Tuning a nanobody against a Sulfolobaceae PIN domain-containing protein

Target, a PIN domain-containing protein from Sulfolobaceae (possibly one domain of it): MDNLLKFSGFNISSSGSTVDTLILLYPKLINLACLYIFNMFAVISPSAFGKLKEILGSNKNYKFVITTLGVSFAIKSGIDIDSALDRGVIVRAFSHKPPKVGNLPQYESEAIMVAFELNALLIAEDKDVINKAKELGVNAIPIEELLASS

Starting binder, a nanobody: QVQLQESGGGLVQAGGSLRLSCAASGRTFRRYLMGWFRQAPGKEREFVAAVNLFDDKTYYADSVKGRFTISRDNAKNTVFLQMNSLKPEDTAVYYCAGIRRYIDEFYEENFDYWGKGTQVTVSS

This is the structural model for those sequences.
């Protein structure tokens, strides 16, 4: 039985998919148009945790994000996540119970879904993670591409 | 700007088959769920079929279940509707539509992207 559409009188959204965006106005540009600088989010998939130091030190204009399942994965795997947390990496959970994305483990699925929700860049090393993210319209790049764009 | 483009509509005899395609043009855009609606003259638009792009779960209206199949081509950002055993009551303009954000329940007003539609006509 397909539960395709529910017409139970339930509303569909509270505020839409609002991204936390810091808007900065350049004072000198008030007359033309508000030129603003958004701090873009970049989600780091667990596949990229082996290079967290390089990613966080890349001098890129991003708010870096890891997921709650990503933190749990790092702890269980013995990956040093504490130094990233001390450097102010944002920890986010997906706002809903995420489905499993393709054949990916749930900690990778959450990274994709948080990037999807935030309209954020996804940084990953695993090509299957990158490819699945792209199928969903998530901008996903490998670590090499992030570090090469300077 | 995301633009959905349907193709594959046309005239077919009852009992025949058609395959509709929906392709996206423009830049990469977020897609949680893609699907098809249809509208016959003088009637309200109604849901036909959908696929969740996260887990590939499919959904069908009761009126088309067993005759229509939704599928997708992961490499080409294309969604298909295979329509078999067509009946005159399937005559309608078929619209491709999509939801860009994750939600737990699907309502027509949640669909953010819409194509221009393609005519399907099933003769007796």
């Amino acid at each position: 039985m397909d539960n395709l559409l529910k017409f139970s009188g339930f509303n569909i959204s509270s505020s839409g998919s609002t991204v936390d965006t810091l808007i900065l106005l350049y004072p000198k540009l008030i007359n033309l148009a508000c030129l603003y600088i958004f701090n873009m989010f970049a989600v780091i998939s667990p596949s990229a945790f082996g290079k967290l130091k390089e990613i966080l030190g890349s001098n890129k204009n991003y708010k870096f994000v890891i997921t709650t399942l990503g933190v749990s994965f790092a702890i269980k795997s013995g990956i040093d996540i504490d130094s990233a947390l001390d450097r102010g990496v944002i920890v986010r959970a997906f706002s809903h119970k995420p489905p499993k994305v393709g054949n990916l483990p749930q900690y990778e699925s959450e990274a994709i879904m948080v990037a999807f929700e935030l309209n954020a860049l996804l940084i990953a090393e695993d090509k299957d993670v990158i490819n699945k993210a792209k199928e969903l319209g998530v901008n996903a790049i490998p670590i090499e591409e992030l570090l090469a764009s300077s | 700007q995301v633009q959905l483009q349907e193709s594959g509509g046309g005239l077919v005899q009852a009992g025949g088959s058609l395959r509709l395609s929906c392709a996206a043009s423009g830049r990469t855009f977020r897609r949680y769920l893609m699907g098809w609606f249809r509208q016959a003259p003088g009637k309200e638009r109604e849901f036909v079929a959908a696929v969740n792009l996260f887990d590939d779960k499919t959904y069908y209206a009761d009126s088309v279940k067993g005759r229509f199949t939704i599928s997708r081509d992961n490499a080409k950002n294309t969604v298909f509707l295979q329509m078999n055993s067509l009946k005159p009551e399937d005559t309608a303009v078929y619209y491709c539509a999509g939801i860009r954000r994750y939600i737990d329940e699907f309502y027509e007003e949640n669909f953010d992207y819409w194509g221009k539609g393609t005519q399907v006509t099933v003769s007796s």

Residues are numbered straight along each chain, not by an antibody scheme. All structures and outcomes here are computed, not measured, so real binding could turn out differently.

The site on the target mixes greasy and charged ground. Phe94, His96, Pro99, Val101, Met113, Phe116 and Leu136 form the mostly hydrophobic part, with Lys132, Lys134 and Glu135 close by. In the starting model, the binder's first loop (CDR1) brings Arg30, Arg31 and Tyr32 to this site, CDR2 brings Phe54, and CDR3 brings Tyr102. From the framework, the binder's Arg72 forms a salt bridge with the target's Glu135.

Each variant below is compared with the working design, meaning the best one so far.

1. Do Tyr32Leu, Phe54Tyr and Asp104Gly together make this binder stickier to the target, by prediction? Tyr32 packs against the target's Phe116. Phe54 sits among Val101, Met113, Phe116 and Leu136, and its backbone hydrogen-bonds with that of Gly102. Asp104, in CDR3, only grazes His96. Result: No, much less sticky, by prediction. The model no longer finds a convincing way to dock the binder. One possible reason is that Tyr54 brings a polar hydroxyl to a greasy patch, but the three mutations can't be separated.

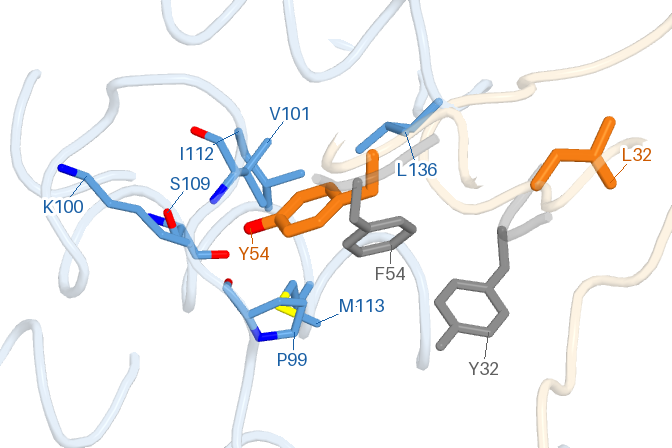
Tyr32Leu and Phe54Tyr near the target's Val101, Met113 and Leu136, with old side chains in gray, new ones in orange and target residues in blue. Each close-up shows one of several predicted models, with close polar atoms joined by dashes; the description keeps to bonds found in a majority of the models.

2. Is the target predicted to be bound less tightly after Leu53Phe and Asn110Ile? Leu53, in CDR2, lightly touches the target's Leu136, while Asn110, in CDR3, has no lasting contact. Result: Yes, far less tightly, the model predicts, and no trustworthy complex emerges. Phe is bulkier than Leu and may crowd this spot, though Ile110 could also be to blame.

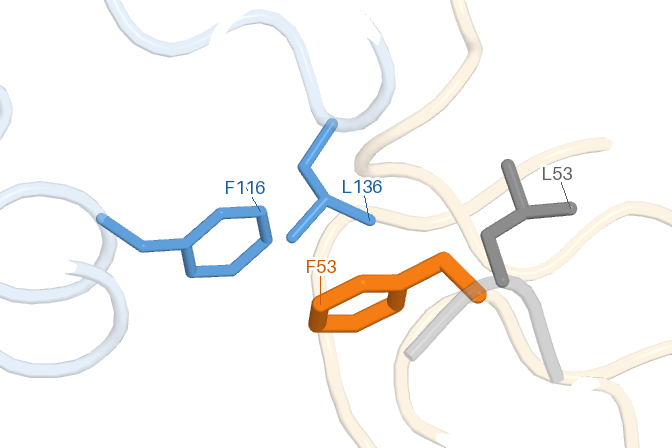
Leu53Phe beside the target's Phe116 and Leu136.

3. True or false: Arg30Ile with Arg31Gln would boost the binder's predicted affinity for the target. Arg30's side chain hydrogen-bonds to the backbone of Phe116 and packs on Phe116 and Asn119. Arg31's side chain hydrogen-bonds to the backbone of Lys134 and Glu135, and its own backbone pairs with that of Leu136. Result: False; predicted affinity drops sharply, and the docked arrangement becomes unreliable. Ile has no polar group to replace Arg30's hydrogen bond, which may be part of the cause.

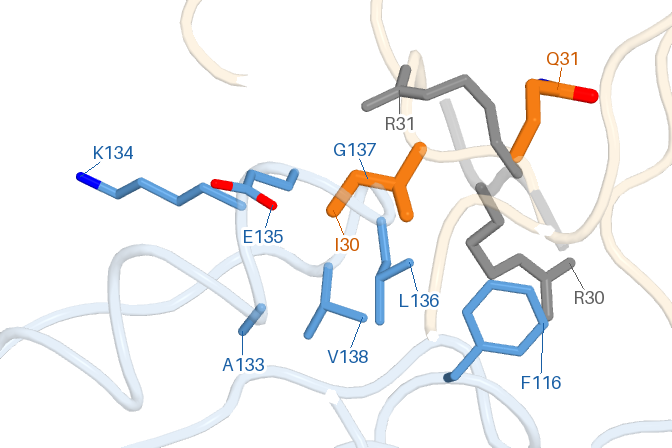
Arg30Ile and Arg31Gln near the target's Phe116, Lys134, Glu135 and Leu136.

4. After Arg27Thr and Phe54Met, how well is this binder predicted to bind? Arg27, in CDR1, has no steady contact with the target. Phe54 still holds the greasy patch and the backbone bond with Gly102 described above. Result: Probably better than before, so both mutations join the working design. The predicted pose shifts. Met54 keeps Val101, Met113 and the Gly102 bond but gives up Phe116 and Leu136, Thr27 touches nothing steadily, and Tyr102 loses Pro99. These contacts don't explain the predicted gain.

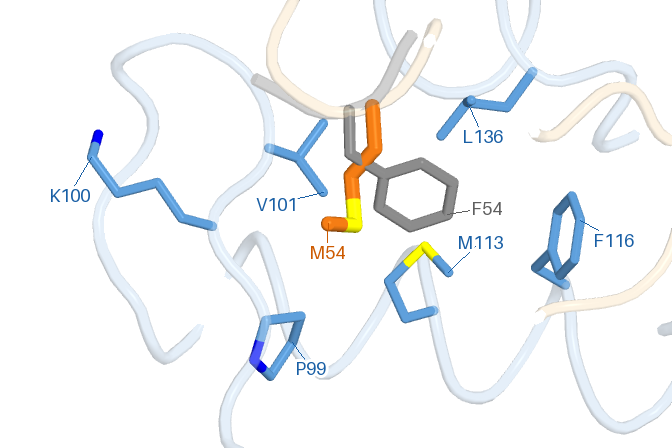
Phe54Met near the target's Val101, Met113, Phe116 and Leu136.

5. Are Phe29Val and Arg100Lys likely to hurt the predicted interaction with the target? Phe29, in CDR1, brushes Leu136 and Gly137; Arg100, in CDR3, brushes Phe116. Result: Yes, they likely hurt it, by a plain margin. Val29 and Lys100 make the same light contacts as the residues they replace, so the contact picture offers no explanation.

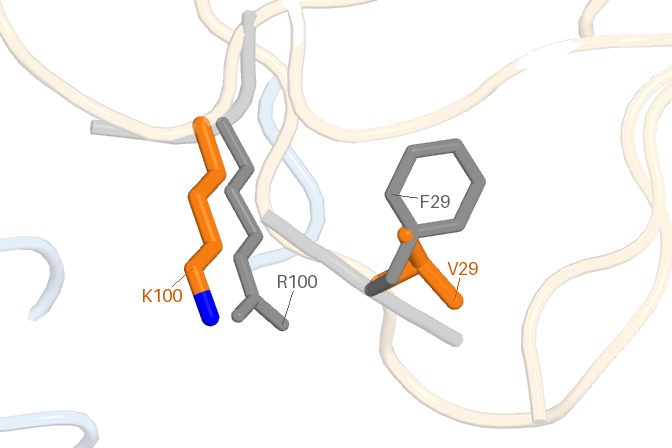
Phe29Val and Arg100Lys, with no target residue close enough to be drawn.

6. Do Arg30Met, Arg31Ile and Tyr32Phe make this binder stickier to the target, by prediction? In the shifted pose, Arg30 packs on Phe116, Asn119, Gly137 and Val138, and hydrogen-bonds to Asn119 and to the backbone of Gly137. Arg31 keeps its bonds to the 134 to 136 stretch, and Tyr32 only skims Phe116. Result: No, far less sticky, according to the prediction, with no dependable placement on the target. Met and Ile cannot form the hydrogen bonds that the two arginine side chains make, a likely contributor.

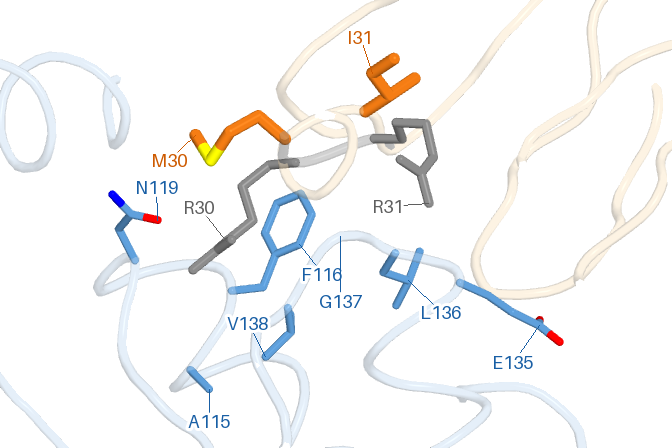
Arg30Met and Arg31Ile near the target's Phe116, Asn119, Glu135 and Gly137.

7. Does the model expect the target to be held less tightly after Arg31Phe and Arg101Gly? Arg31 holds the backbone of Lys134, Glu135 and Leu136 as before, and Arg101, in CDR3, makes only slight contact with Phe116. Result: Yes, much less tightly, as modelled, and the complex can't be placed with any certainty. Phe cannot replace the hydrogen bonds of Arg31's side chain, which may matter even with Arg30 intact. Gly101 remains a second suspect.

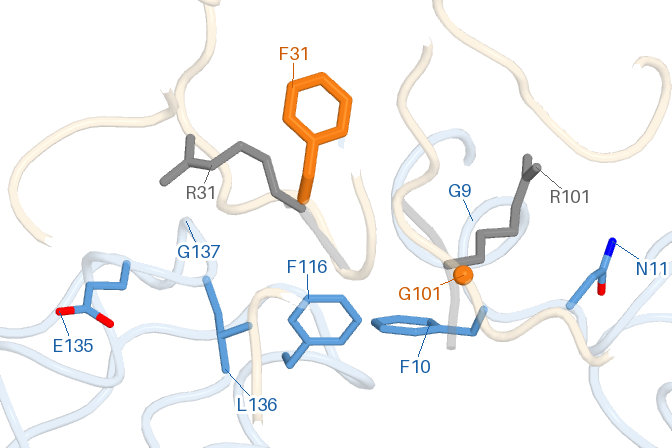
Arg31Phe and Arg101Gly near the target's Phe116, Glu135 and Leu136.

8. True or false: Thr27Arg, Arg30Pro and Arg31Pro would boost the binder's predicted affinity for the target. Thr27 touches nothing steadily, while Arg30 and Arg31 hold the hydrogen bonds already described, from Asn119 to Gly137. Result: False; predicted affinity falls a long way, and the model loses its grip on how the two proteins meet. Proline is rigid and has no polar side chain, so it probably suits neither arginine position.

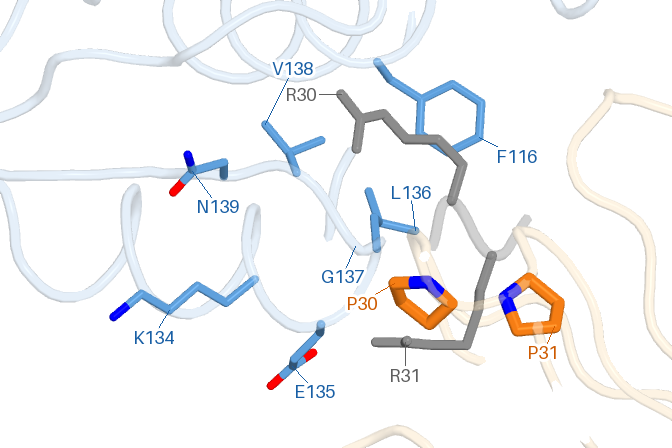
Arg30Pro and Arg31Pro near the target's Phe116, Glu135, Leu136 and Gly137.

9. After Arg30Tyr, Arg31Trp and Tyr32Met, how well is this binder predicted to bind? The same two arginines are replaced, this time by aromatics, along with Tyr32 and its light touch on Phe116. Result: Probably far less well than before, with no believable interface to describe. Tyr and Trp are large, but neither has arginine's positive charge or its long, flexible shape, which may be what this site uses.

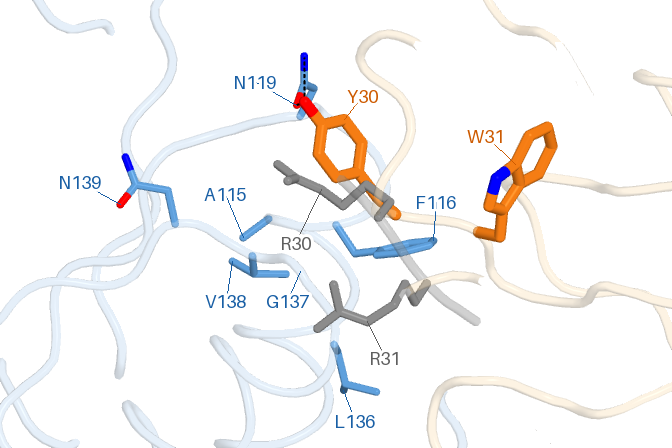
Arg30Tyr and Arg31Trp near the target's Phe116, Asn119, Leu136 and Gly137.

10. Are Arg30Glu and Arg100Lys likely to hurt the predicted interaction with the target? Arg30 bonds to Asn119 and to the backbone of Gly137, while Arg100 barely reaches Phe116. Result: Yes, they likely hurt it badly, and the predicted docking falls apart. Glu30 reverses the charge whereas Lys100 preserves it, so Glu30 looks the likelier cause, though the pair is not tested apart.

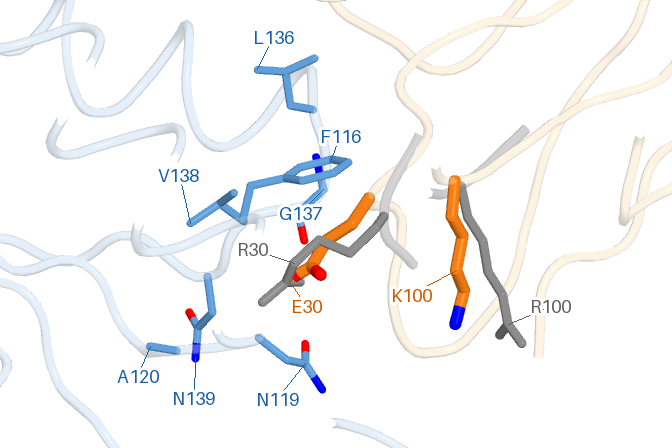
Arg30Glu and Arg100Lys near the target's Phe116, Asn119 and Gly137.

11. Do Leu53Ile and Tyr102Phe make this binder stickier to the target, by prediction? Leu53 lightly touches Glu135 and Leu136, and Tyr102 packs on Phe94 and His96. Result: Yes, stickier, the model predicts, and both mutations are carried forward. Ile53 now packs properly on Glu135 and Leu136. Phe102 keeps Phe94 and His96 and adds Met113, Phe116 and Glu117. Elsewhere, the binder's Tyr32 gains a hydrogen bond, and its Asp104 a salt bridge, with the target's Lys97. This broader contact may account for the predicted gain, but not which mutation drives it.

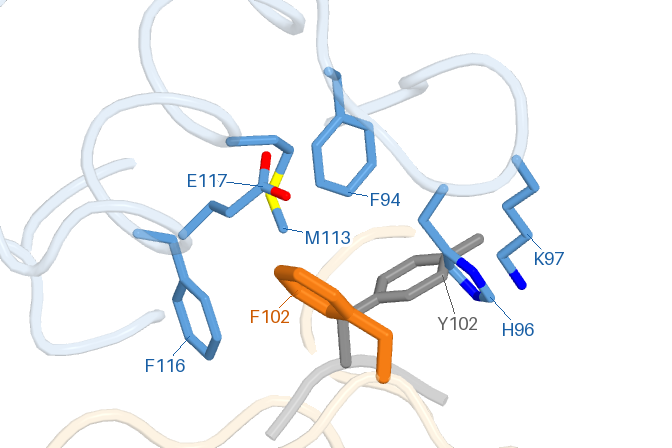
Tyr102Phe near the target's Phe94, His96, Met113 and Phe116.

12. Is a looser hold on the target predicted after Tyr32Ile and Glu105Tyr? Tyr32 hydrogen-bonds to Lys97 and packs on Phe116; Glu105, in CDR3, has no steady contact. Result: Yes, far looser, by prediction, and no clear binding mode survives. Ile cannot make the bond to Lys97, but whether that loss is enough, or Tyr105 is the problem, the contacts don't say.

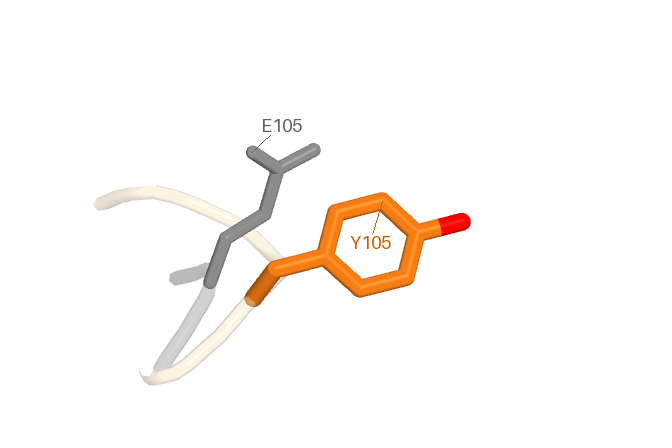
Glu105Tyr, with no target residue close enough to be drawn.

13. True or false: Arg30Met with Met54Tyr would boost the binder's predicted affinity for the target. Arg30's side chain now bonds to the backbone of Phe116 and packs on Phe116 and Asn119. Met54 packs on Val101 and Met113 and keeps its backbone bond with Gly102. Result: False; predicted affinity goes down steeply, and the pose is no longer credible. Met30 cannot make Arg30's hydrogen bond, a probable factor, though Tyr54 may add to the damage.

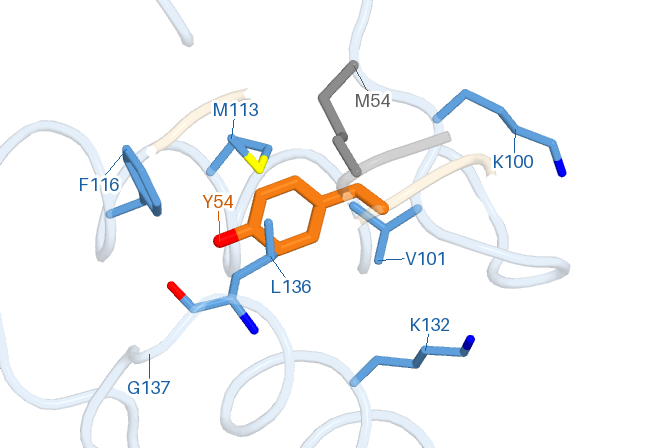
Met54Tyr near the target's Val101, Met113, Phe116 and Leu136.

14. After Tyr32Ile, Ile99Thr and Arg100Lys, how well is this binder predicted to bind? Tyr32 has its Lys97 bond and its packing on Phe116, Ile99 touches nothing steadily, and Arg100 just grazes Phe116. Result: Probably better than before, so all three mutations enter the working design. Ile32 still packs on Phe116, and Lys100 now does too. Arg30 gains a hydrogen bond to Asn119, and Met54 now packs on Leu136. In exchange, Phe102 leaves Phe116, and the bonds of Tyr32 and Asp104 to Lys97 are gone. The new contacts may outweigh the lost ones, but no single mutation can take the credit.

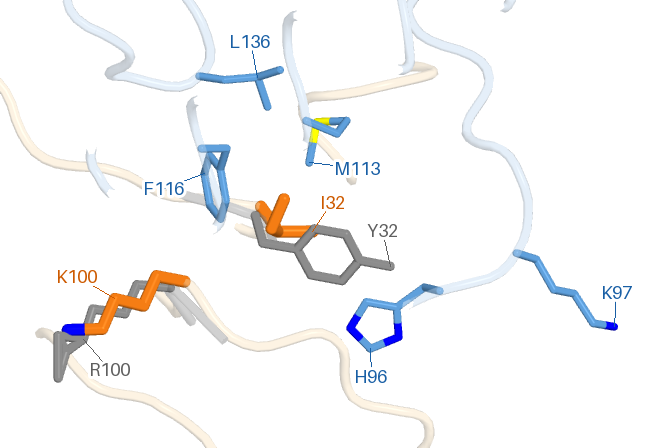
Tyr32Ile and Arg100Lys near the target's Lys97, Met113 and Phe116.

15. Are Arg31Gly and Met54His likely to hurt the predicted interaction with the target? Arg31's side chain bonds to the backbone of Glu135, and its backbone to that of Leu136. Met54 packs on Pro99, Met113 and Leu136 and keeps the Gly102 bond. Result: Yes, they likely hurt it severely, leaving no interface the model can stand behind. Gly has no side chain to reach Glu135, which may be one cause; the more polar His54 may be another.

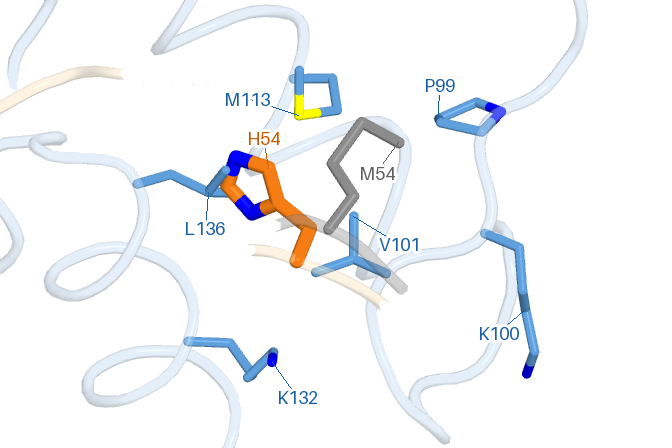
Met54His near the target's Pro99, Val101, Met113 and Leu136.

16. Do Ile53Leu, Met54Phe and Phe102Pro make this binder stickier to the target, by prediction? Ile53 packs on Glu135 and Leu136, Met54 on Pro99, Met113 and Leu136, and Phe102 on Phe94, His96 and Met113. Result: No, much less sticky, as computed, and the binder has no settled position. Leu53 and Phe54 both featured in the starting design, so Pro102, which lacks an aromatic ring, is the likelier culprit, though this remains unproven.

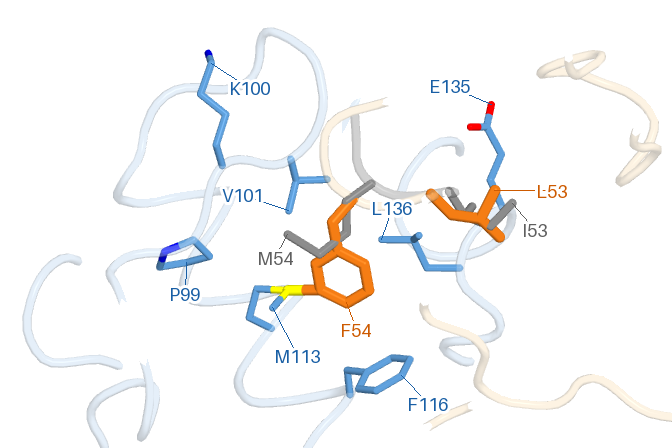
Ile53Leu and Met54Phe near the target's Pro99, Met113, Glu135 and Leu136.

17. Does the model predict a weaker grip on the target after Phe29Leu and Phe102Tyr? Phe29 brushes Leu136 and Gly137, and Phe102 packs on Phe94, His96 and Met113. Result: No, about an equal grip, the model predicts, and the working design stays as it is. Leu29 makes the same light contacts. Tyr102 keeps Phe94 and His96 but drops Met113, which the binder's Ile32 picks up, so the two changes may roughly cancel.

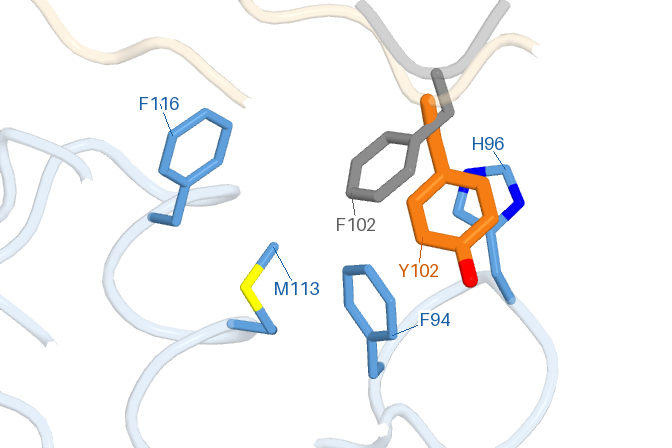
Phe102Tyr near the target's Phe94, His96, Met113 and Phe116.

The best design overall is therefore the one from variant 14. It differs from the start by Arg27Thr, Tyr32Ile, Leu53Ile, Phe54Met, Ile99Thr, Arg100Lys and Tyr102Phe, and is predicted to bind far better.

Final binder: QVQLQESGGGLVQAGGSLRLSCAASGTTFRRILMGWFRQAPGKEREFVAAVNIMDDKTYYADSVKGRFTISRDNAKNTVFLQMNSLKPEDTAVYYCAGTKRFIDEFYEENFDYWGKGTQVTVSS

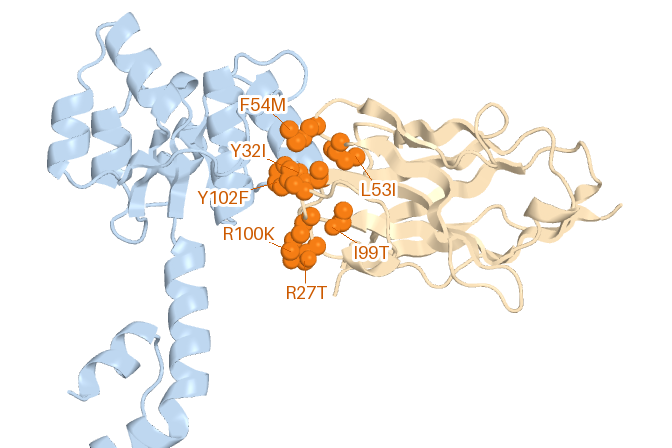
The whole final complex, with the target in pale blue, the binder in pale orange and the side chains that differ from the start as orange spheres.

What this target wants from a binder

The predictions favor arginine at positions 30 and 31, where it can hydrogen-bond to the target around Phe116, Asn119 and Glu135. Every variant that replaces either one is predicted to fare far worse, whether the newcomer is greasy, aromatic, acidic, rigid or tiny. Other mutations always come along, so the size of each arginine's share is unknown.

Position 54 favors a greasy side chain against Pro99, Met113 and Leu136. Met appears in the best design and Phe in the start, while the variants with Tyr or His do poorly in the predictions. Position 53 seems to suit a mid-sized aliphatic such as Ile, with Phe a doubtful choice. Position 102 favors an aromatic facing Phe94 and His96: Phe and Tyr look about equal, and Pro is best avoided.

Next to Phe116, position 32 accepts Ile as well as Tyr. Lys at position 100 does well in the best design but also appears in two variants predicted to be weaker, so its value seems to depend on its partners. The contacts of Thr28, Arg72 and Asn74 persist in the final model, but no variant tests them.